# Reading a nanobody's interface with acylphosphatase

The starting design is a 115-residue nanobody that lies across a helix and a neighboring strand of its target, an acylphosphatase from Bacteroidota. Both the structures and the verdicts on binding are computed predictions, not measurements.

Target sequence: MLRHYNITVKGRVQGVAFRFNAQAEASKLDLTGYVKNLADGDVYIEAEGDEEKINKFINWCYVGPRLAQVQEVIAEESETKGFQTFELKR

Starting nanobody: EVQLVESGGGLVQTGDSLRLSCAASGSLSDDPIMAWFRQAPGKQRELVARVLVGGLLQYADFAKVRFTISRDTAKQTVYLQMSSLRPEDTAVYYCAVRVNLRDYWGQGTQVTVSS

Co-folded model of the target and the binder:
């Protein structure tokens, strides 16, 4: 069943290639959506796909790329939007 | 659902040690993410230490030398051993557990370190 989660990654997570690696991980898990940096220093993701794969993606978000220092990962379910790809946004 | 029972907080003196415990029960996954956070008055909540899937440990920089996180998988309990405590460690310490797509938080246990 297609599910949609809004994910906020808090911590020292910008400037560490988080978005690039999140796009790669999401693509590997057949997820669609996007990842972007927020002005407050957080990374924001909307991800759609299978619930078990979204769970694995969120587990990855706690780790992130090597230089990331992740404090919290906040995930909230929302309505599906029908994304076709997983986009890296500016 | 998941219930968290925190214990071990209290009033101690500078230089003392203290062991916090958080027992998790209910509908847990086999390998949940378990963590300790703290919040001092007027400050944002901050990570102290975390046990990730597969048992990998993460520590905040301030905790790396003086604090040790550990997990007893059979009891589904996470511990925080704190040594050489300082007044700046005064905070409410929260246990947090992620199971599947849900986060659960304890009510917190107060740690007060007097000079």
């Amino acid at each position: 069943m297609l599910r949609h989660y809004n994910i906020t990654v808090k911590g020292r997570v910008q400037g560490v290639a988080f978005r690039f690696n999140a796009q790669a991980e999401a693509s590997k898990l057949d997820l669609t959506g996007y990842v972007k940096n927020l002005a407050d220093g957080d990374v924001y993701i909307e991800a759609e796909g299978d619930e078990e794969k979204i769970n694995k993606f969120i587990n990855w978000c706690y780790v992130g790329p090597r230089l990331a220092q992740v404090q919290e990962v906040i995930a909230e379910e929302s309505e599906t939007k029908g994304f076709q790809t997983f986009e890296l946004k500016r | 659902e998941v219930q968290l029972v925190e214990s071990g907080g209290g009033l101690v003196q500078t230089g003392d040690s203290l062991r916090l415990s958080c027992a998790a029960s209910g509908s847990l996954s086999d390998d949940p993410i378990m963590a300790w956070f703290r919040q001092a008055p007027g400050k944002q909540r901050e990570l102290v230490a975390r046990v990730l899937v597969g048992g990998l440990l993460q520590y905040a920089d301030f905790a790396k030398v003086r604090f040790t996180i550990s997990r007893d998988t059979a009891k589904q309990t996470v511990y925080l051993q704190m040594s050489s405590l300082r007044p700046e460690d005064t905070a409410v310490y929260y246990c947090a557990v992620r199971v599947n797509l849900r986060d659960y938080w304890g009510q917190g246990t107060q740690v007060t370190v007097s000079s």

Numbering runs sequentially along each chain, not by an antibody scheme. On the target's helix, Tyr62 meets the binder's Ile33 (CDR1), Arg50, Leu52 and Gln58 (CDR2), and Arg98 (CDR3). Arg98 also packs against target Ile58 and hydrogen-bonds to Asn55 and Asn59, while binder Leu101 rests on target Tyr5, Glu51 and Asn55.

Along the strand, framework residues Phe37 and Leu47 contact target Gln71, the latter with a backbone hydrogen bond. Phe37 also touches target Glu72, which forms a salt bridge with binder Arg45. Each round makes replacements in the current lead, the best design so far.

## 1. Asp103His

Asp103, in the binder's CDR3, only grazes target Tyr62 and Val73. What happens when histidine takes the acid's place?

The variant ranks about the same, so the lead stays. His103 merely brushes Tyr62, which suggests that neither side chain contributes much directly.

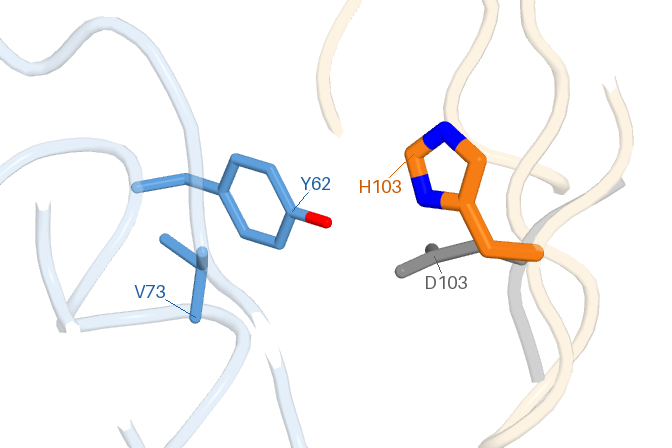
Asp103His near target Tyr62 and Val73, with the old side chain gray, the new one orange and target residues blue. Only one of the repeated predictions is pictured each time, with dashes for its possible hydrogen bonds; the text goes by what most predictions agree on, which may be fewer bonds.

## 2. Arg50Tyr and Leu101Gln

Binder Arg50 packs against target Tyr62 and hydrogen-bonds to the backbone of Val70 and Gln71, while Leu101 lies on target Tyr5, Glu51 and Asn55. How do a ring at 50 and an amide at 101 fare?

The pair ranks far worse, and its position on the target is uncertain. Tyrosine cannot copy arginine's array of hydrogen-bond donors, and glutamine is more polar than leucine, but either could be responsible.

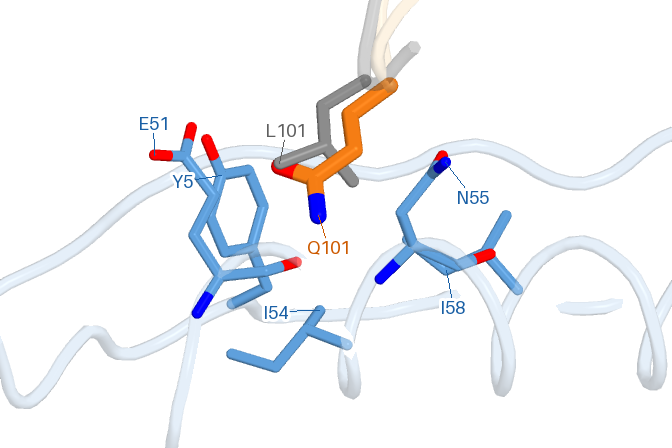
Leu101Gln, laid onto the lead's pose, with target Tyr5, Glu51, Ile54, Asn55 and Ile58.

## 3. Arg50Lys

Binder Arg50 links the target's Tyr62 to its strand backbone. What does lysine, also long and positive, do here?

It makes a far poorer predicted binder, with no reliable placement. Charge alone appears insufficient: arginine's flat guanidinium group can donate to several backbone carbonyls at once, a geometry lysine lacks.

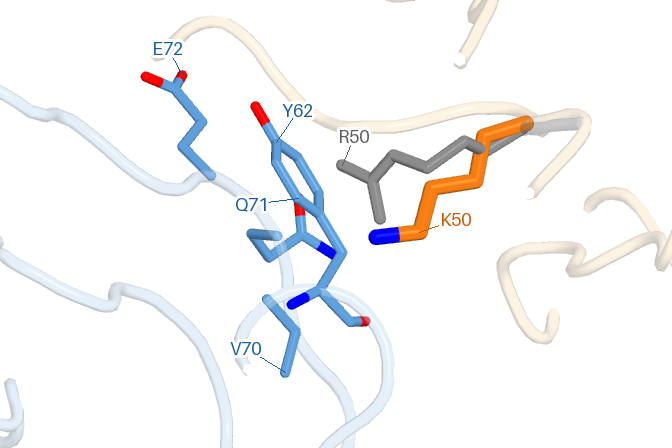
Arg50Lys, laid onto the lead's pose, with target Tyr62, Val70, Gln71 and Glu72.

## 4. Ile33Ser and Leu52Tyr

Binder Ile33 and Leu52 both press against target Tyr62. What follows when one shrinks and the other grows?

The design ranks far worse and has no trustworthy docked arrangement. Serine may leave a gap beside the target's ring, or the new tyrosine may crowd it; their effects cannot be separated.

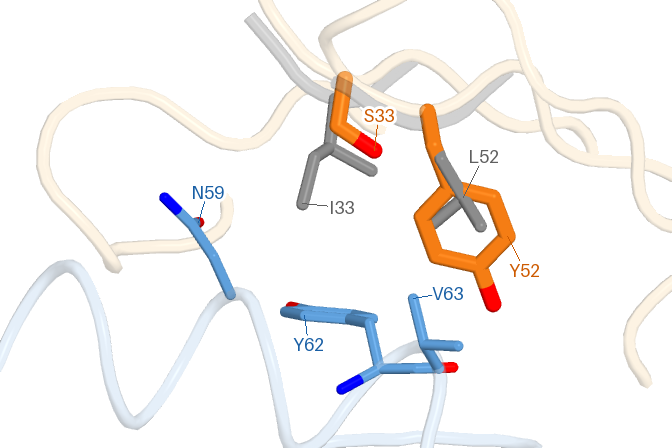
Ile33Ser and Leu52Tyr, laid onto the lead's pose, with target Asn59, Tyr62 and Val63.

## 5. Arg50Asn

Binder Arg50 hydrogen-bonds to the backbone of target Val70 and Gln71. How does asparagine, another donor, compare?

Predicted binding is far poorer, and the model cannot settle the complex. Asparagine is probably too short to cover Tyr62 and reach the strand.

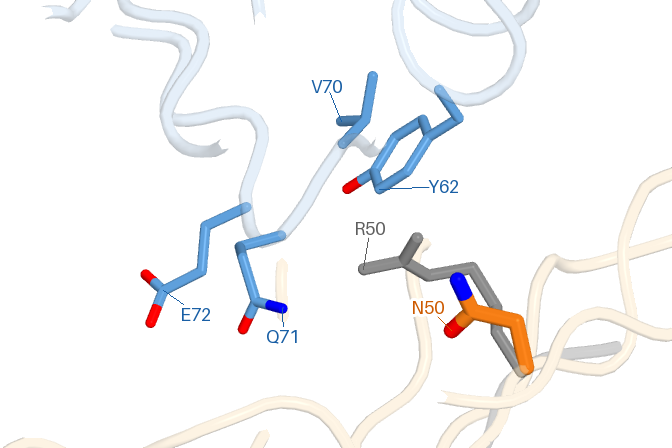
Arg50Asn, laid onto the lead's pose, with target Tyr62, Val70, Gln71 and Glu72.

## 6. Arg50Ser

Binder Arg50 fills the space between target Tyr62 and the strand. What if a small hydroxyl side chain sits there?

This variant also ranks far worse, without a dependable pose. Serine likely gives up both the packing and the backbone bonds.

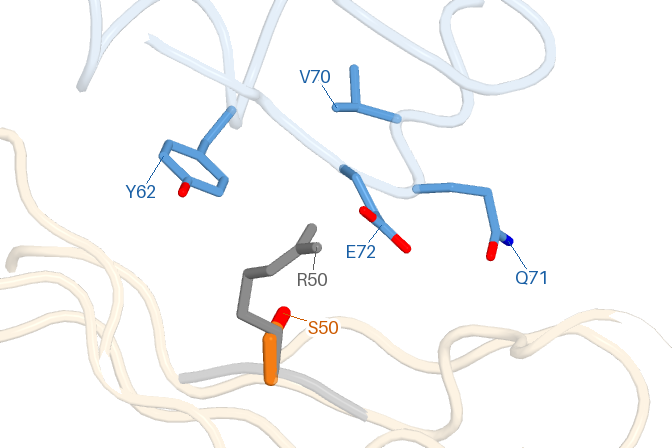
Arg50Ser, laid onto the lead's pose, with target Tyr62, Val70, Gln71 and Glu72.

## 7. Asp103Thr

Binder Asp103 sits at the fringe of target Tyr62 and Val73. Does neutral, branched threonine change the picture?

The ranking is essentially level, and the lead is kept. Thr103 skims Tyr62, while binder Arg50 loses its bond to the Val70 backbone. That one bond may be dispensable while arginine's other contacts remain.

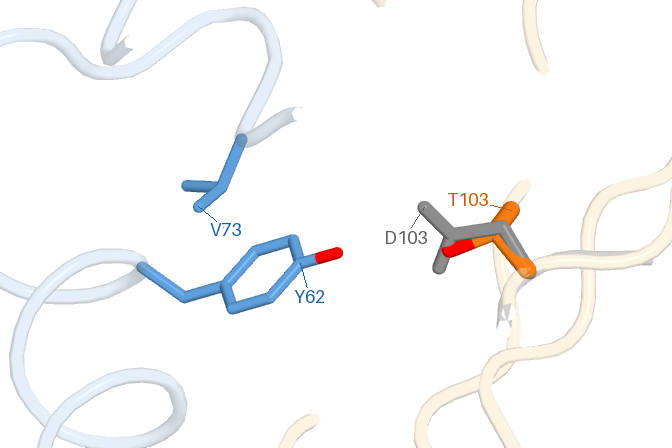
Asp103Thr with target Tyr62 and Val73.

## 8. Arg50His and Val53Ser

Binder Arg50 contacts target Tyr62, Val70 and Gln71, whereas Val53, also in CDR2, hardly reaches target Asn59. Where do histidine and serine leave the design?

It ranks far worse, with no convincing placement. Histidine's shorter reach is the likelier cause, given the earlier results at 50, though Ser53 is not tested alone.

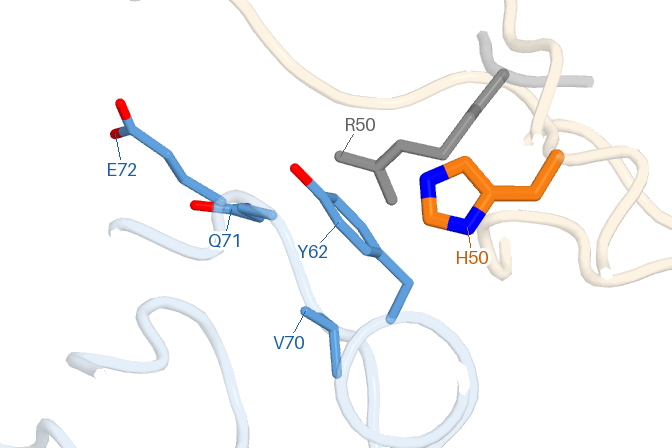
Arg50His with target Tyr62, Val70, Gln71 and Glu72.

## 9. Pro32His

Pro32, in the binder's CDR1, makes no consistent contact with the target. What comes of putting histidine there?

The variant is a better predicted binder and becomes the current lead. His32 has no lasting contact either, so the contacts do not explain the gain. Removing proline's backbone constraint might help the loop position neighboring Ile33.

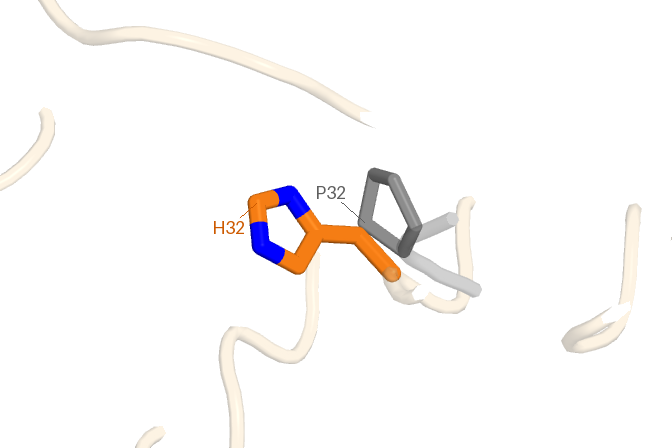
Pro32His, with no target residue close enough to be drawn.

## 10. Asp103His

With His32 in place, binder Asp103 still just skirts target Tyr62 and Val73. How does histidine fare on this background?

This time it ranks better, and His103 joins His32 in the lead. It touches Tyr62 only lightly, leaving the gain unexplained. Set beside round 1, the result suggests that a replacement's value can depend on the rest of the binder.

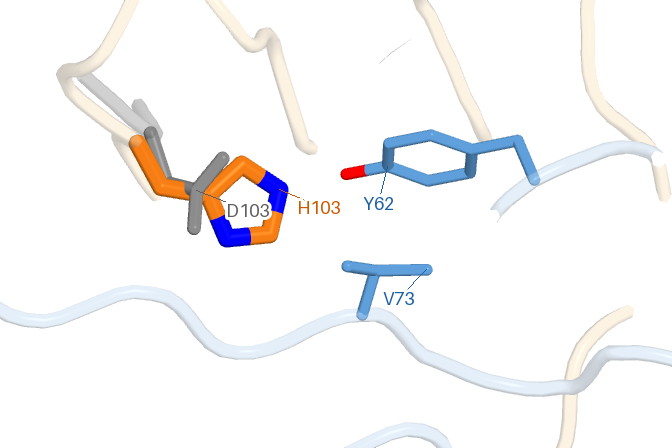
Asp103His with target Tyr62 and Val73.

## 11. Val53Pro and His103Ser

Binder Val53 has a glancing contact with target Asn59, as His103 does with Tyr62. What do proline and serine bring?

Together they rank better, so the lead now carries His32, Pro53 and Ser103. Pro53 still grazes Asn59, Ser103 has no stable target contact, and binder Phe37 stops packing against target Glu72. Proline may stiffen CDR2 usefully, but the contacts offer no explanation and neither replacement can be credited alone.

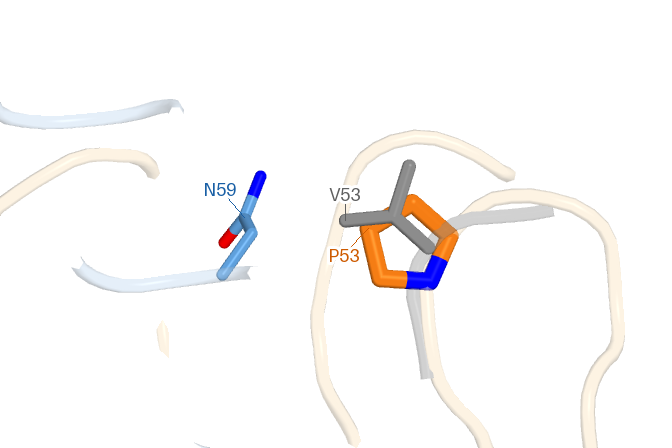
Val53Pro with target Asn59.

## 12. Leu101Glu

Binder Leu101 rests against target Tyr5, Glu51 and Asn55. How does an acid suit this partly polar patch?

The result is a far poorer predicted binder whose pose is unresolved. Glutamate probably sacrifices nonpolar packing while bringing a negative charge close to Glu51.

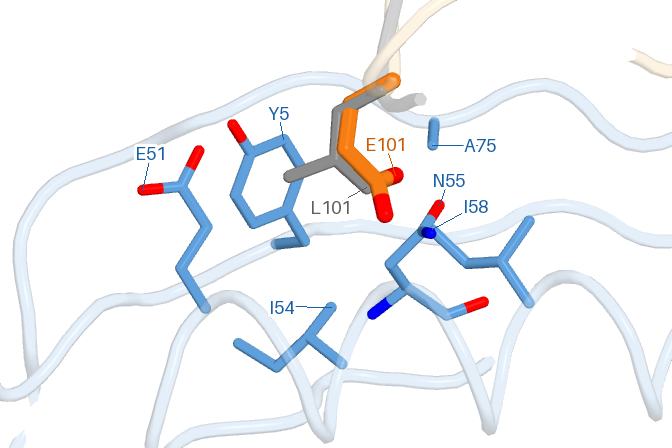
Leu101Glu, laid onto the lead's pose, with target Tyr5, Glu51, Ile54, Asn55, Ile58 and Ala75.

## 13. Arg98Gln

In the current lead, binder Arg98 still packs against target Ile58 and Tyr62, but its hydrogen bonds now go to Tyr62 and the Val73 backbone. What changes with glutamine?

The design ranks far worse. Gln98 keeps the packing and hydrogen bond with Tyr62 but loses Ile58 and Val73. Binder Phe37 regains target Glu72 and Leu101 picks up Ile58, evidently without compensating. Arginine's reach from helix to strand seems to matter.

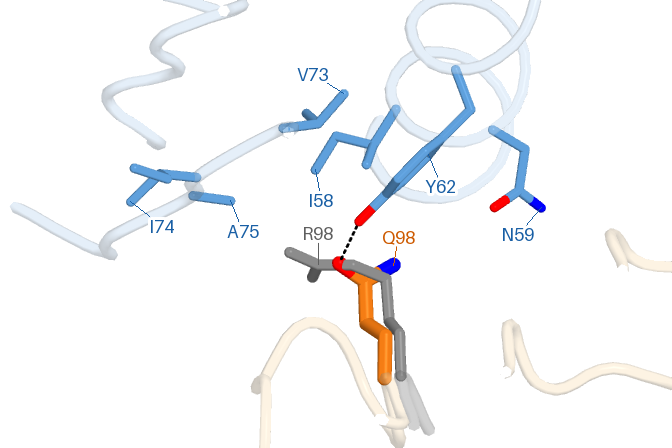
Arg98Gln with target Ile58, Asn59, Tyr62, Val73, Ile74 and Ala75.

## 14. Ile33Phe

Binder Ile33 leans on target Tyr62. What happens when an aromatic ring faces that tyrosine?

It ranks far worse, and no credible pose emerges. Aromatic rings can pack well together, but this spot may fit only a compact side chain like isoleucine.

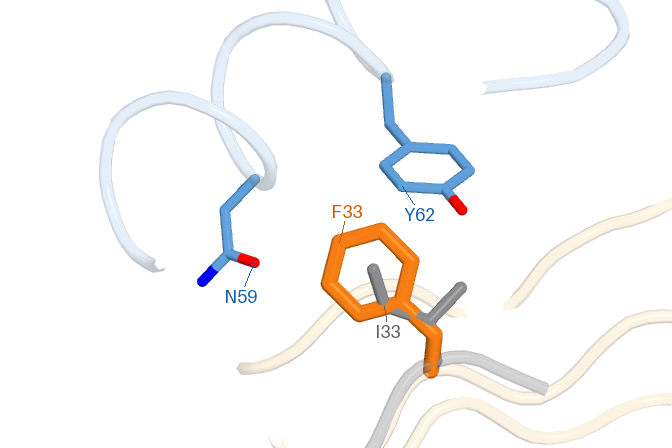
Ile33Phe with target Asn59 and Tyr62.

## 15. Arg50Lys

Binder Arg50 still packs against target Tyr62 and bonds to the Val70 and Gln71 backbone. How does lysine do alongside His32, Pro53 and Ser103?

Once more the predicted binding is far poorer and the placement uncertain. The apparent need for arginine's shape holds on both backgrounds.

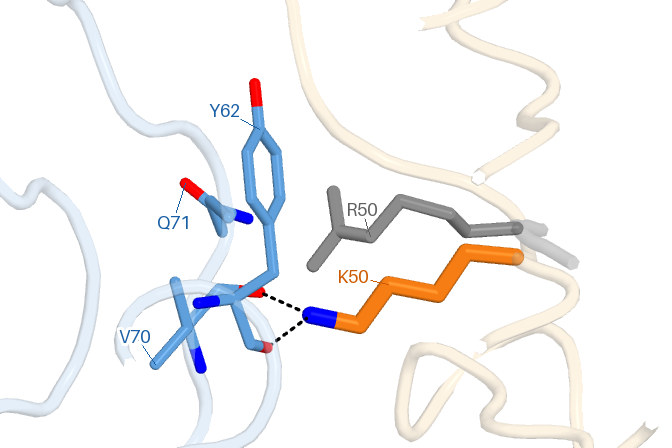
Arg50Lys with target Tyr62, Val70 and Gln71.

## 16. Leu52Ile and Leu101Gln

Binder Leu52 contacts target Tyr62, and Leu101 contacts target Tyr5, Glu51 and Asn55. What is the effect of an isomer at 52 and an amide at 101?

The combination ranks far worse. Ile52 packs against Tyr62 and Val63, while Gln101 keeps Tyr5 and Asn55 but loses Glu51. Binder Arg50 gains a bond to the Tyr62 backbone, yet Arg98 loses its bonds to Tyr62 and Val73. Disturbing Arg98 may be the cost, though which replacement does so is unclear.

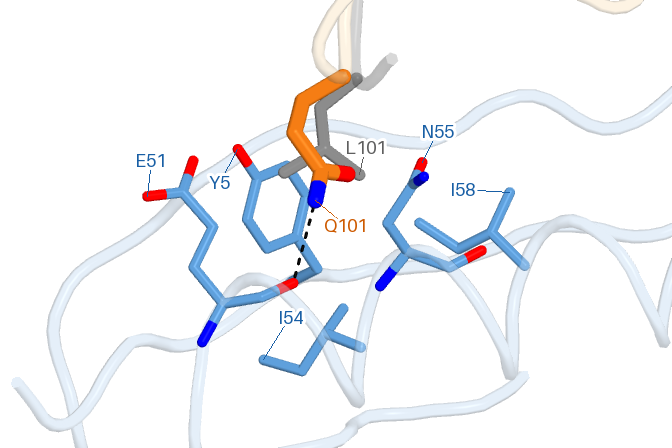
Leu101Gln with target Tyr5, Glu51, Ile54, Asn55 and Ile58.

## 17. Leu52Ser and Arg98Met

Binder Leu52 and Arg98 both pack against target Tyr62, and Arg98 also contacts Ile58 and hydrogen-bonds to Tyr62 and the Val73 backbone. How do serine and methionine compare?

They yield a far poorer predicted binder that cannot be placed with confidence. Serine offers less packing surface and methionine's side chain cannot donate hydrogen bonds, so either or both may be at fault.

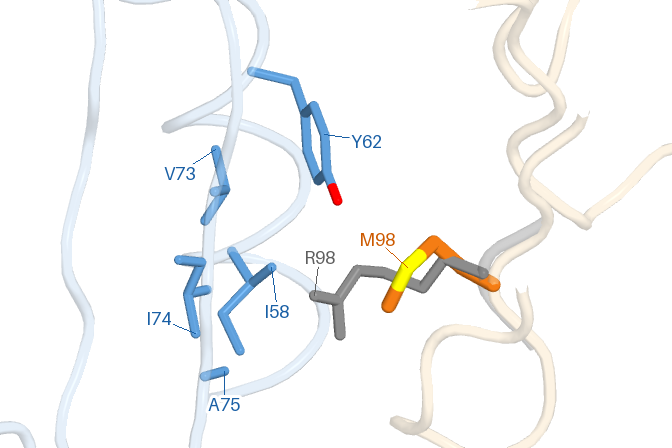
Arg98Met, laid onto the lead's pose, with target Ile58, Tyr62, Val73, Ile74 and Ala75.

## The resulting design

The best design is the lead from round 11, which differs from the start by Pro32His, Val53Pro and Asp103Ser. It ranks far better than the starting nanobody, and its interface is predicted with confidence.

Final sequence: EVQLVESGGGLVQTGDSLRLSCAASGSLSDDHIMAWFRQAPGKQRELVARVLPGGLLQYADFAKVRFTISRDTAKQTVYLQMSSLRPEDTAVYYCAVRVNLRSYWGQGTQVTVSS

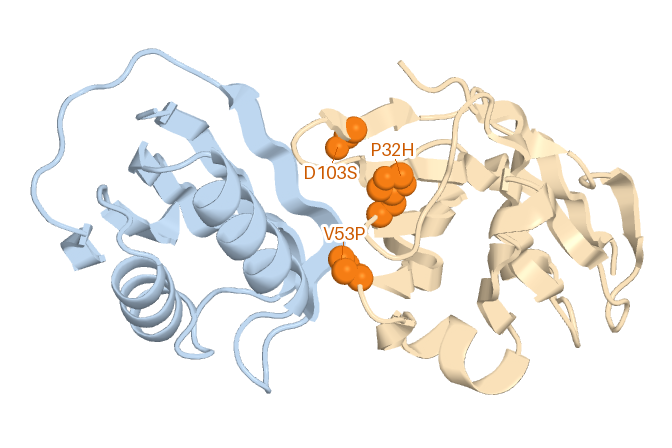
The whole final complex, with the target pale blue, the binder pale orange and side chains that differ from the start as orange spheres.

## What this target wants

The predictions favor a close fit around target Tyr62, with two binder arginines tying that helix to the adjacent strand. Arg50 bonds to the backbone of Val70 and Gln71, and Arg98 to that of Val73. Both positions appear to need a long side chain with several hydrogen-bond donors; at 50, even lysine falls far short.

The models also favor medium-sized aliphatic side chains: Ile33 and Leu52 against target Tyr62, and Leu101 against target Tyr5, Glu51 and Asn55. The evidence for Leu52 comes only from paired replacements. Binder Arg45, Leu47 and Gln58 keep their contacts with target Glu72, Gln71 and Tyr62, respectively, but go untested.

The predictions argue against replacing either arginine, putting a bulky ring at 33, or placing an acid at 101 near target Glu51. The predicted gains come from the margins, at binder positions 32, 53 and 103, where the side chains touch the target little or not at all.